# Shaping a nanobody against a RelE/ParE family toxin

The starting design is a 125-residue nanobody that has no reliably modelled position on its target, a type II toxin-antitoxin system RelE/ParE family toxin from Sandaracinus. All structures and binding effects here are inferred by computation, not observed.

Target: MLRAKLTPRARGELTRITEWWRAERPSAPELVLDELEAALATLTTAPHLGVAYPRARPGTRRFLLTQTRFHVDYAVRGGDLIVLSIWSSLRRHGPRLG

Starting nanobody: QVQLVESGGGSVQAGGSLRLSCAASGSTSSIRVFGWFRQAPGKEREGVAALFTKYGTTYYANSVKGRFTVSLDNAKNTVYLQMNSLKPEDTALYYCAALRIRLNGGGEADFSNYWGQGTQVTVSA

In silico complex, binder last:
């Protein structure tokens, strides 16, 4: 089982996203964090469930949080699953990772 | 402690159906994800399906999408895997897992994971 870690970029993104979500969706204020945590539990045991994302560094995969529509960009490095970025699927382009 | 007991495995012909059950007992209120995993001889264990307990969101491996359905009966603390249109390549030992995860302030995840003993599924051509 892989260990899950967030980059400093991803941590900053998560903070901004969760603050925004709590303000805009008070009926389900923890949904983004809950979905992310459940996704990480899944991906650390089954990292191939995300899709390959060839527009970023080699080995980058993307997983959609279907309730909140955020993408999680991640890579497996050694025994770690590294979350590189978290961003809204409503953008036309993902963030540059590289 | 969480204990998981799988059942419902067996042998079927290709095209058949089976329903696996995973009864969870113990301190189950903190479980974030129930997952189904499988391992065929000589292969690595792979994820098949996952169910996020709070909102019922499900995820499937591409190889089983449209054929397998995961569901949860909260009253019985039992997760199910309905397997339809079974193929010989679905032959494996199927494991239930209960996963608890929490992100900490340093951006790392703390895990508490529980596994069943597995139930065998064999699909004949």
């Amino acid at each position: 089982m892989l260990r899950a870690k967030l980059t400093p970029r991803a941590r900053g993104e998560l903070t901004r996203i969760t603050e925004w979500w709590r303000a805009e969706r008070p009926s389900a204020p923890e949904l983004v964090l809950d979905e992310l945590e459940a996704a990480l539990a899944t991906l650390t045991t089954a990292p191939h469930l995300g899709v390959a994302y060839p527009r970023a560094r080699p080995g980058t995969r993307r997983f959609l949080l279907t309730q909140t529509r955020f993408h999680v960009d991640y890579a497996v490095r050694g025994g770690d699953l590294i979350v590189l970025s978290i961003w809204s699927s409503l953008r036309r382009h993902g963030p540059r990772l590289g | 402690q969480v204990q998981l007991v799988e059942s419902g495995g067996g042998s079927v012909q290709a095209g058949g159906s089976l329903r696996l059950s995973c009864a969870a007992s113990g301190s189950t209120s903190s479980i974030r994800v129930f997952g189904w995993f499988r391992q065929a001889p000589g292969k690595e264990r792979e994820g098949v399906a996952a169910l996020f307990t709070k909102y019922g969101t499900t995820y499937y491996a591409n190889s089983v999408k449209g054929r397998f359905t995961v569901s949860l009966d909260n009253a019985k603390n039992t997760v199910y895997l309905q397997m339809n249109s079974l193929k010989p390549e679905d032959t494996a030992l199927y494991y239930c897992a209960a996963l608890r995860i929490r992100l900490n302030g340093g951006g790392e995840a703390d895990f508490s994971n529980y596994w069943g003993q597995g139930t065998q599924v064999t699909v004949s051509a």

Numbering runs sequentially along each chain, without an antibody numbering scheme. Every swap is made in the binder, on the best design so far.

## CDR3 and CDR2

Q: With no dependable starting contacts, what does swapping phenylalanine 111 to alanine in CDR3 do?

A: It is predicted to be strongly beneficial and is carried forward. The nanobody now docks, with Ala111 against target Met1. The bulky ring may have obstructed this approach.

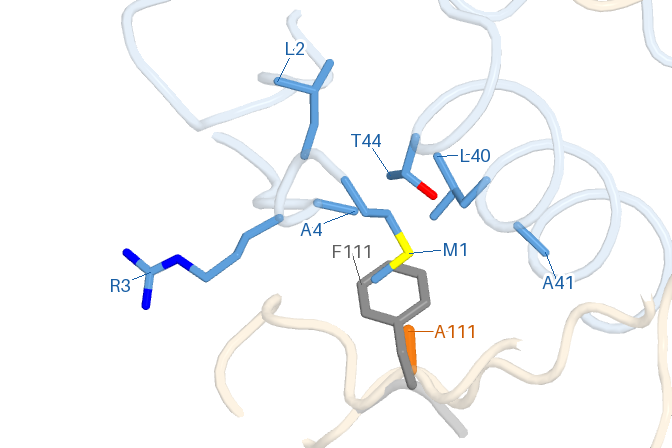
Phenylalanine 111 to alanine near target Met1 and Thr44, with the old side chain gray, the new orange and target residues blue. Throughout, dashed lines are the polar contacts of just the one model drawn; some don't hold up in repeat predictions, and the text doesn't count them.

Q: Phe52 in CDR2 rests on target Glu35, Ala38 and Ala39. What about phenylalanine 52 to isoleucine?

A: The swap is predicted to be deleterious. Ile52 reaches only Ala38, and binder Tyr55 and Tyr59 lose hydrogen bonds. A flat ring probably covers these small helix residues better than a branched chain.

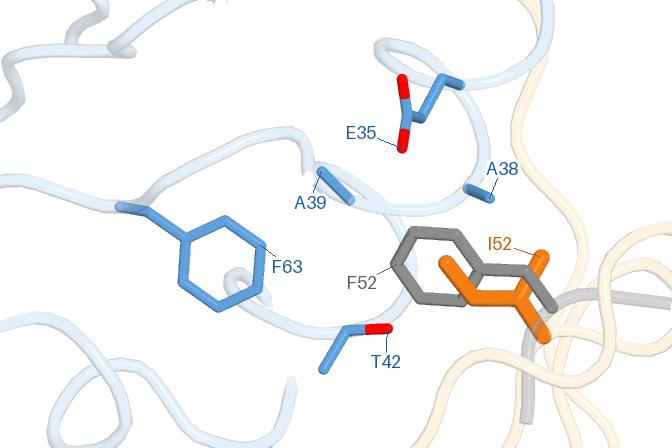
Phenylalanine 52 to isoleucine, with target Glu35, Ala38 and Ala39.

Q: Leu99 in CDR3 touches target Ala41. How does leucine 99 to arginine fare?

A: This mutant is predicted to be strongly deleterious. It no longer docks convincingly, perhaps because a long, charged side chain cannot fit a close, nonpolar contact.

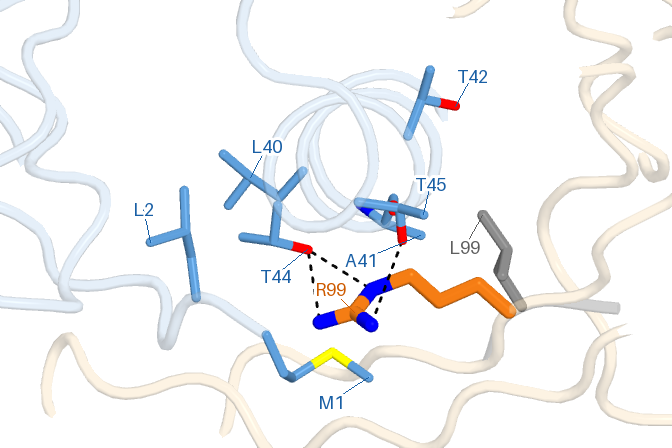
Leucine 99 to arginine, with target Ala41, Thr44 and Thr45.

Q: Gly106 in CDR3 grazes target Arg11. Does glycine 106 to asparagine matter?

A: It is predicted to be neutral and is not kept. The backbone of Asn106 hydrogen-bonds to Arg11, but lost CDR2 contacts with target Asp34 and Gln67 may offset that.

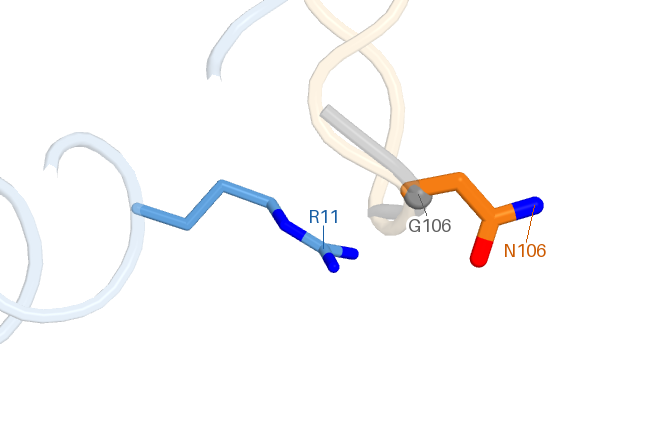
Glycine 106 to asparagine, with target Arg11.

Q: Tyr59 in CDR2 lies against target Phe63 and Thr66 and hydrogen-bonds to the backbone of Leu64 and Thr66. What follows from tyrosine 59 to isoleucine?

A: The swap is predicted to be beneficial and joins Ala111 in the best design so far. Ile59 gives up those bonds but nestles against Leu49 and Phe63, while binder Tyr55 gains a hydrogen bond to target Asp34. The hydrophobic fit may outweigh the losses.

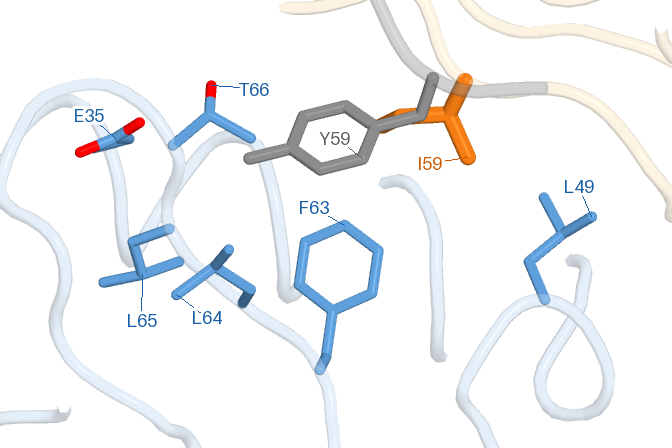
Tyrosine 59 to isoleucine, with target Leu49, Phe63 and Thr66.

Q: Leu103 in CDR3 covers target Leu36, Glu37 and Leu40, and its backbone hydrogen-bonds to Glu37. What about leucine 103 to threonine?

A: This is predicted to be deleterious. Thr103 makes no lasting contact, and binder Gly107 and Ala109 lose their backbone bonds to target Leu6 and Ala4. Leucine seems to anchor the loop in a way that short, polar threonine cannot.

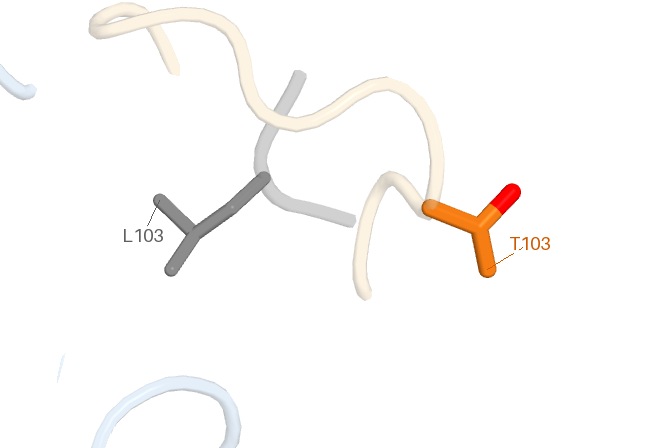
Leucine 103 to threonine, with the old binder laid onto the new pose and no target residue near enough to draw.

Q: Ala111 touches target Met1. What happens with alanine 111 to leucine?

A: The change is predicted to be strongly deleterious, although Leu111 contacts both Met1 and Thr44. Together with the original phenylalanine, this suggests that space here is tight.

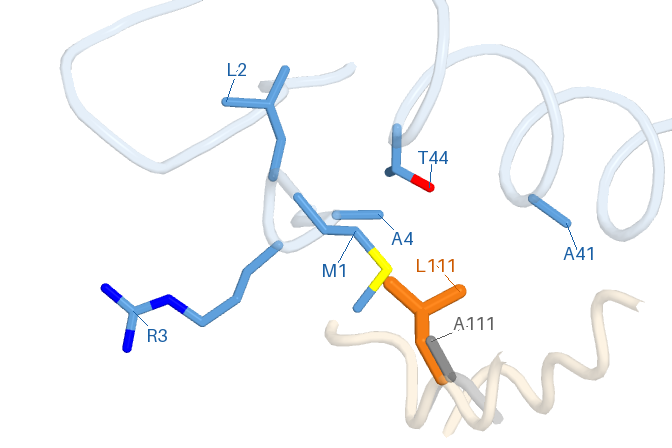
Alanine 111 to leucine, with target Met1 and Thr44.

Q: Phe52 now sits on target Ala38, Ala39 and Phe63. How does phenylalanine 52 to leucine compare?

A: It is predicted to be strongly deleterious. Leu52 keeps only Ala38, so hydrophobicity without the ring's reach appears insufficient.

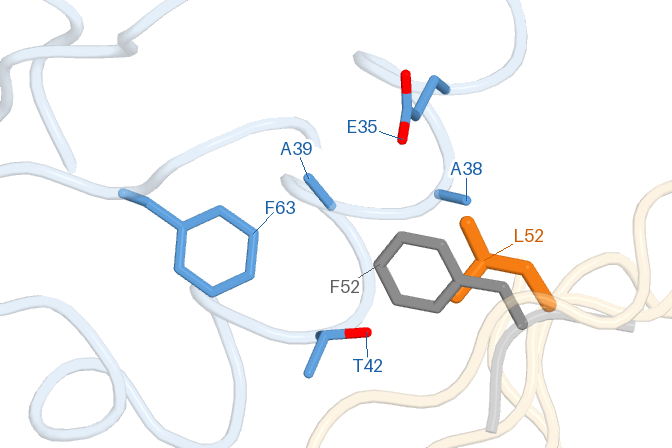
Phenylalanine 52 to leucine, with target Ala38, Ala39 and Phe63.

Q: At the glancing contact with target Arg11, what does glycine 106 to alanine do?

A: The effect is predicted to be neutral, so glycine stays. Ala106 also bonds to Arg11 through its backbone, apparently adding little.

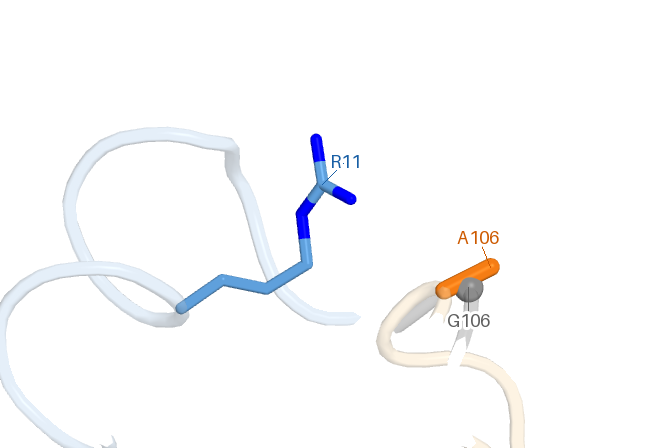
Glycine 106 to alanine, with target Arg11.

## CDR2 and the contact with Arg11

Q: Tyr55 in CDR2 leans on target Leu31 and Gln67 and hydrogen-bonds to Asp34. What about tyrosine 55 to arginine?

A: This mutant is predicted to be strongly deleterious. Arg55 retains only Gln67 and forms no salt bridge with the acidic residues nearby, so its positive charge seems to bring no compensation.

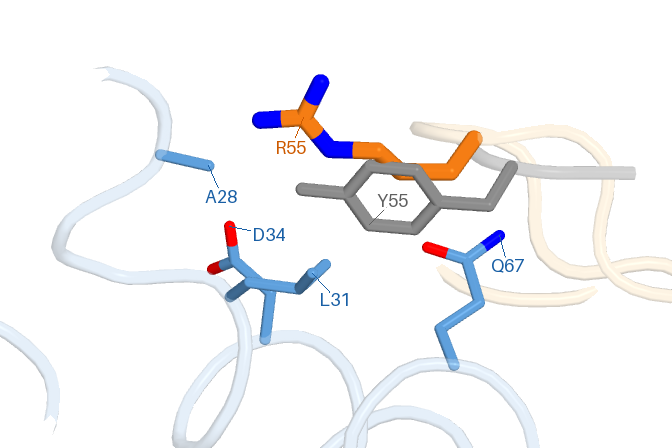
Tyrosine 55 to arginine, with target Leu31, Asp34 and Gln67.

Q: Ile59 contacts target Leu49 and Phe63. How does isoleucine 59 to phenylalanine fare?

A: The swap is predicted to be strongly deleterious. Phe59 trades Leu49 for Thr66, and binder Phe52 loses touch with target Phe63. This ring may disturb the packing without offering tyrosine's hydrogen bonds in return.

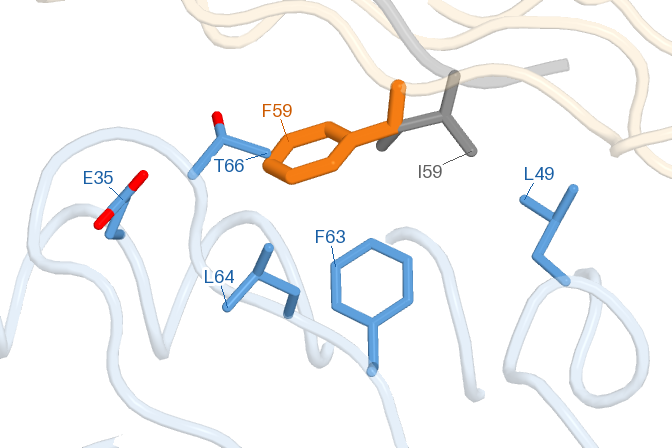
Isoleucine 59 to phenylalanine, with target Leu49, Phe63 and Thr66.

Q: Gly106 still only brushes target Arg11. What of glycine 106 to threonine?

A: It is predicted to be neutral and is set aside. The backbone bond to Arg11 appears again, while two CDR2 hydrogen bonds disappear. Side-chain identity seems to matter little here.

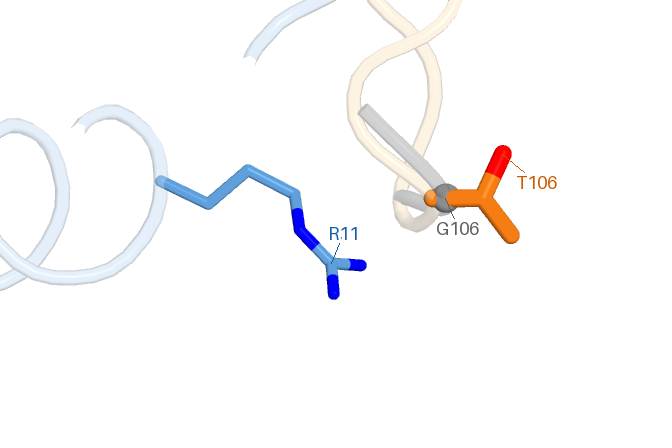
Glycine 106 to threonine, with target Arg11.

Q: Phe52 spans target Ala38, Ala39 and Phe63. What does phenylalanine 52 to methionine do?

A: This is predicted to be strongly deleterious. Met52 touches the same three residues, so the contacts alone do not explain it. A flexible chain may fill the space less well than a rigid ring.

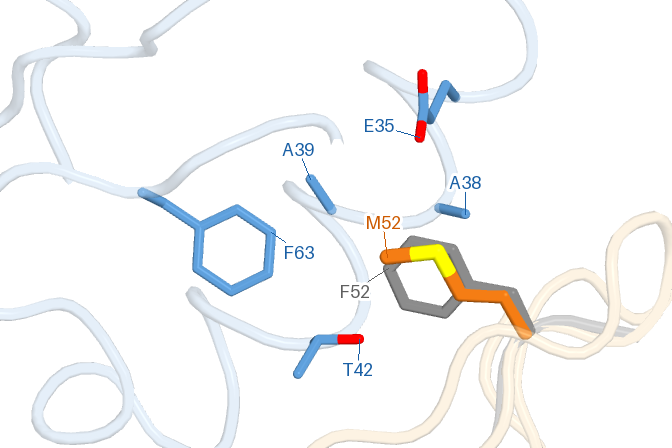
Phenylalanine 52 to methionine, with target Ala38, Ala39 and Phe63.

## Along the target helix

Q: Arg100 in CDR3 hardly meets target Ala41. Does arginine 100 to methionine change anything?

A: The mutant is predicted to be neutral, and arginine remains. Met100 has no persistent target contact, suggesting that this side chain contributes little.

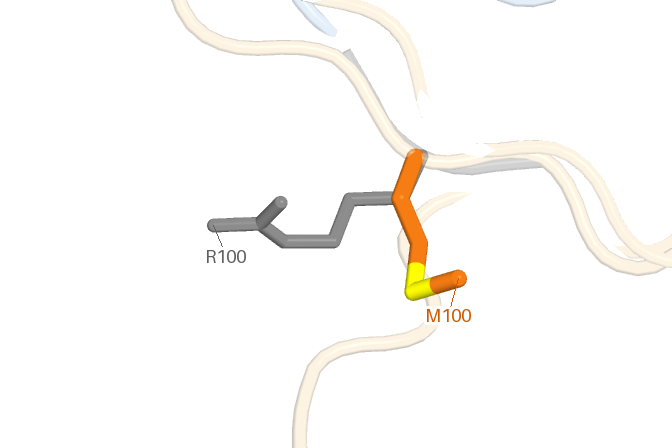
Arginine 100 to methionine, with no target residue near enough to draw.

Q: Tyr55 contacts target Leu31, Asp34 and Gln67. What about tyrosine 55 to glutamate?

A: It is predicted to be beneficial and enters the best design so far. Glu55 keeps Gln67 but sits near target Glu35, where like charges should repel, so its own contacts do not explain the gain. Shifts elsewhere may contribute: binder Thr57 moves its hydrogen bond from target Gln67 to Thr66, and binder Ile101 exchanges Glu37 for Thr44.

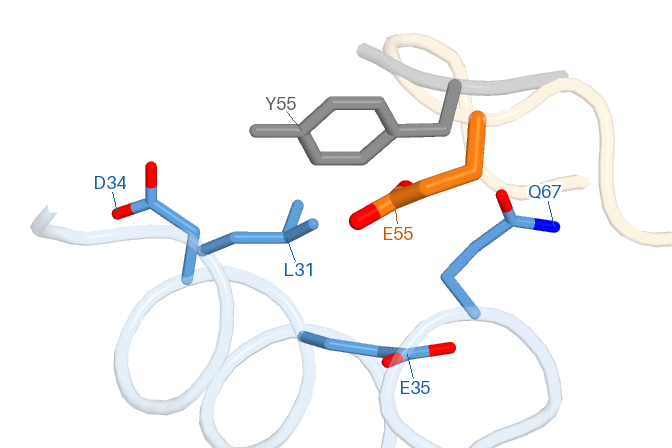
Tyrosine 55 to glutamate, with target Asp34, Glu35 and Gln67.

Q: Ile59 still rests on target Leu49 and Phe63. With Glu55 present, what does the reversal, isoleucine 59 to tyrosine, do?

A: Here it is predicted to be neutral, and isoleucine stays. Tyr59 loses Leu49 but keeps Phe63 and hydrogen-bonds to the Leu64 backbone. Isoleucine's earlier advantage may depend on the surrounding residues.

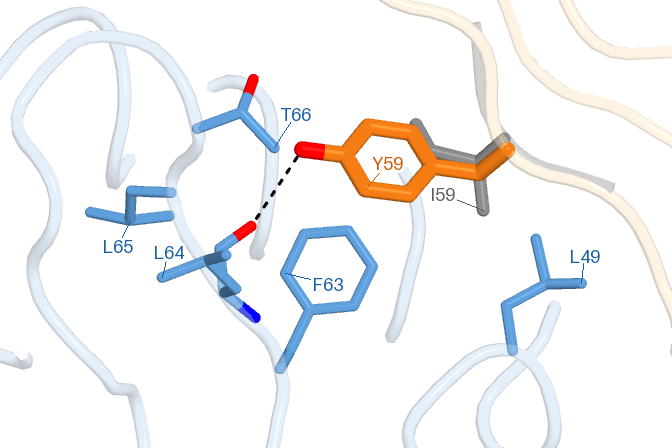
Isoleucine 59 to tyrosine, with target Leu49, Phe63 and Leu64.

Q: Phe52 continues to cover target Ala38, Ala39 and Phe63. How does phenylalanine 52 to asparagine fare?

A: The swap is predicted to be strongly deleterious. Asn52 touches only Ala38, and a new salt bridge from binder Arg32 to target Glu37 does not make up the difference. A small polar amide probably suits this nonpolar patch poorly.

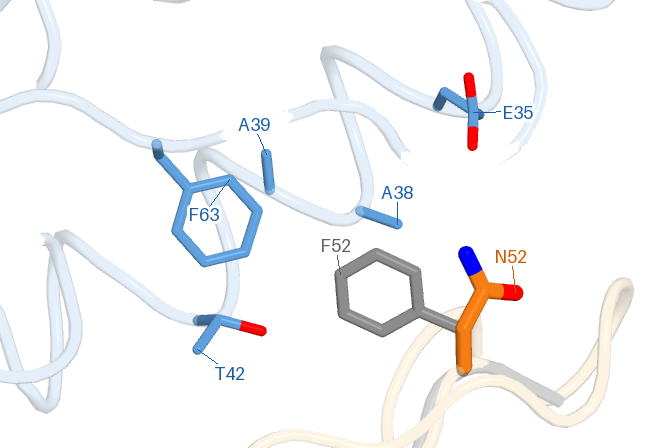
Phenylalanine 52 to asparagine, with target Ala38, Ala39 and Phe63.

Q: Ile101 in CDR3 lies on target Leu40, Ala41 and Thr44. What about isoleucine 101 to valine?

A: This is predicted to be neutral and is not adopted. Val101 loses Thr44 but holds Leu40 and Ala41, which are likely the more important contacts.

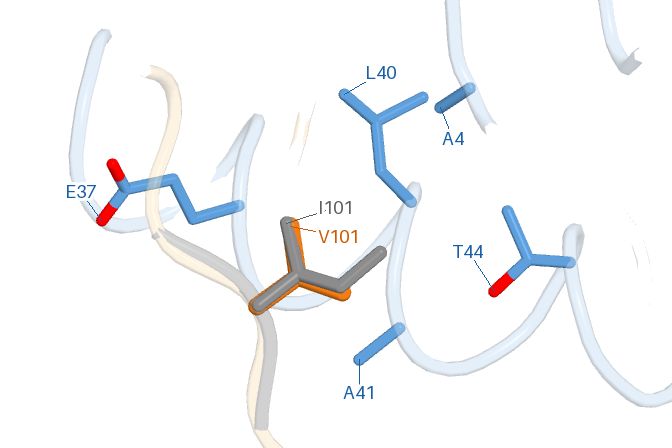
Isoleucine 101 to valine, with target Leu40, Ala41 and Thr44.

## What the target wants

The best design overall combines phenylalanine 111 to alanine, tyrosine 59 to isoleucine and tyrosine 55 to glutamate. It has a confidently modelled interface and is predicted to be far better than the start.

Final nanobody: QVQLVESGGGSVQAGGSLRLSCAASGSTSSIRVFGWFRQAPGKEREGVAALFTKEGTTIYANSVKGRFTVSLDNAKNTVYLQMNSLKPEDTALYYCAALRIRLNGGGEADASNYWGQGTQVTVSA

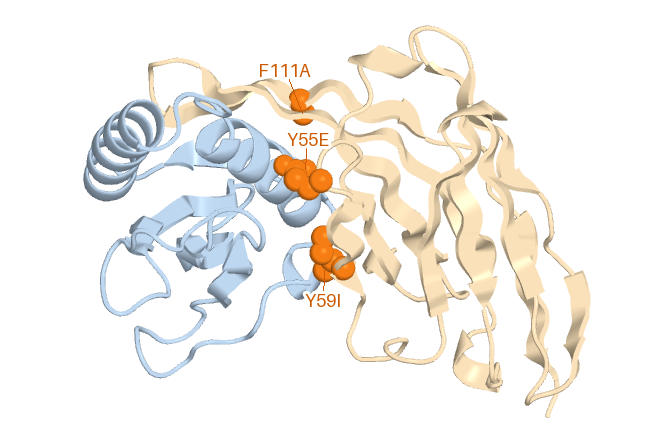
The final complex, with the target pale blue, the binder pale orange and side chains that differ from the start as orange spheres.

The predictions favor hydrophobic coverage of the target helix from Leu36 to Thr45. That means phenylalanine at binder position 52, leucine at 99 and 103, and isoleucine or valine at 101. A small alanine at 111 sits against target Met1, while the backbone of binder Gly107 and Ala109 pairs with the target strand at Leu6 and Ala4.

In CDR2, the predictions favor isoleucine at 59 beside target Phe63, with tyrosine comparable once Glu55 is present. They prefer glutamate at 55, for unclear reasons, next to binder Lys54 and its salt bridge with target Asp34. Binder positions 100 and 106 tolerate the swaps tried.

The predictions argue against bulk at 111, losing the ring at 52, arginine at 55 or 99, phenylalanine at 59 and threonine at 103.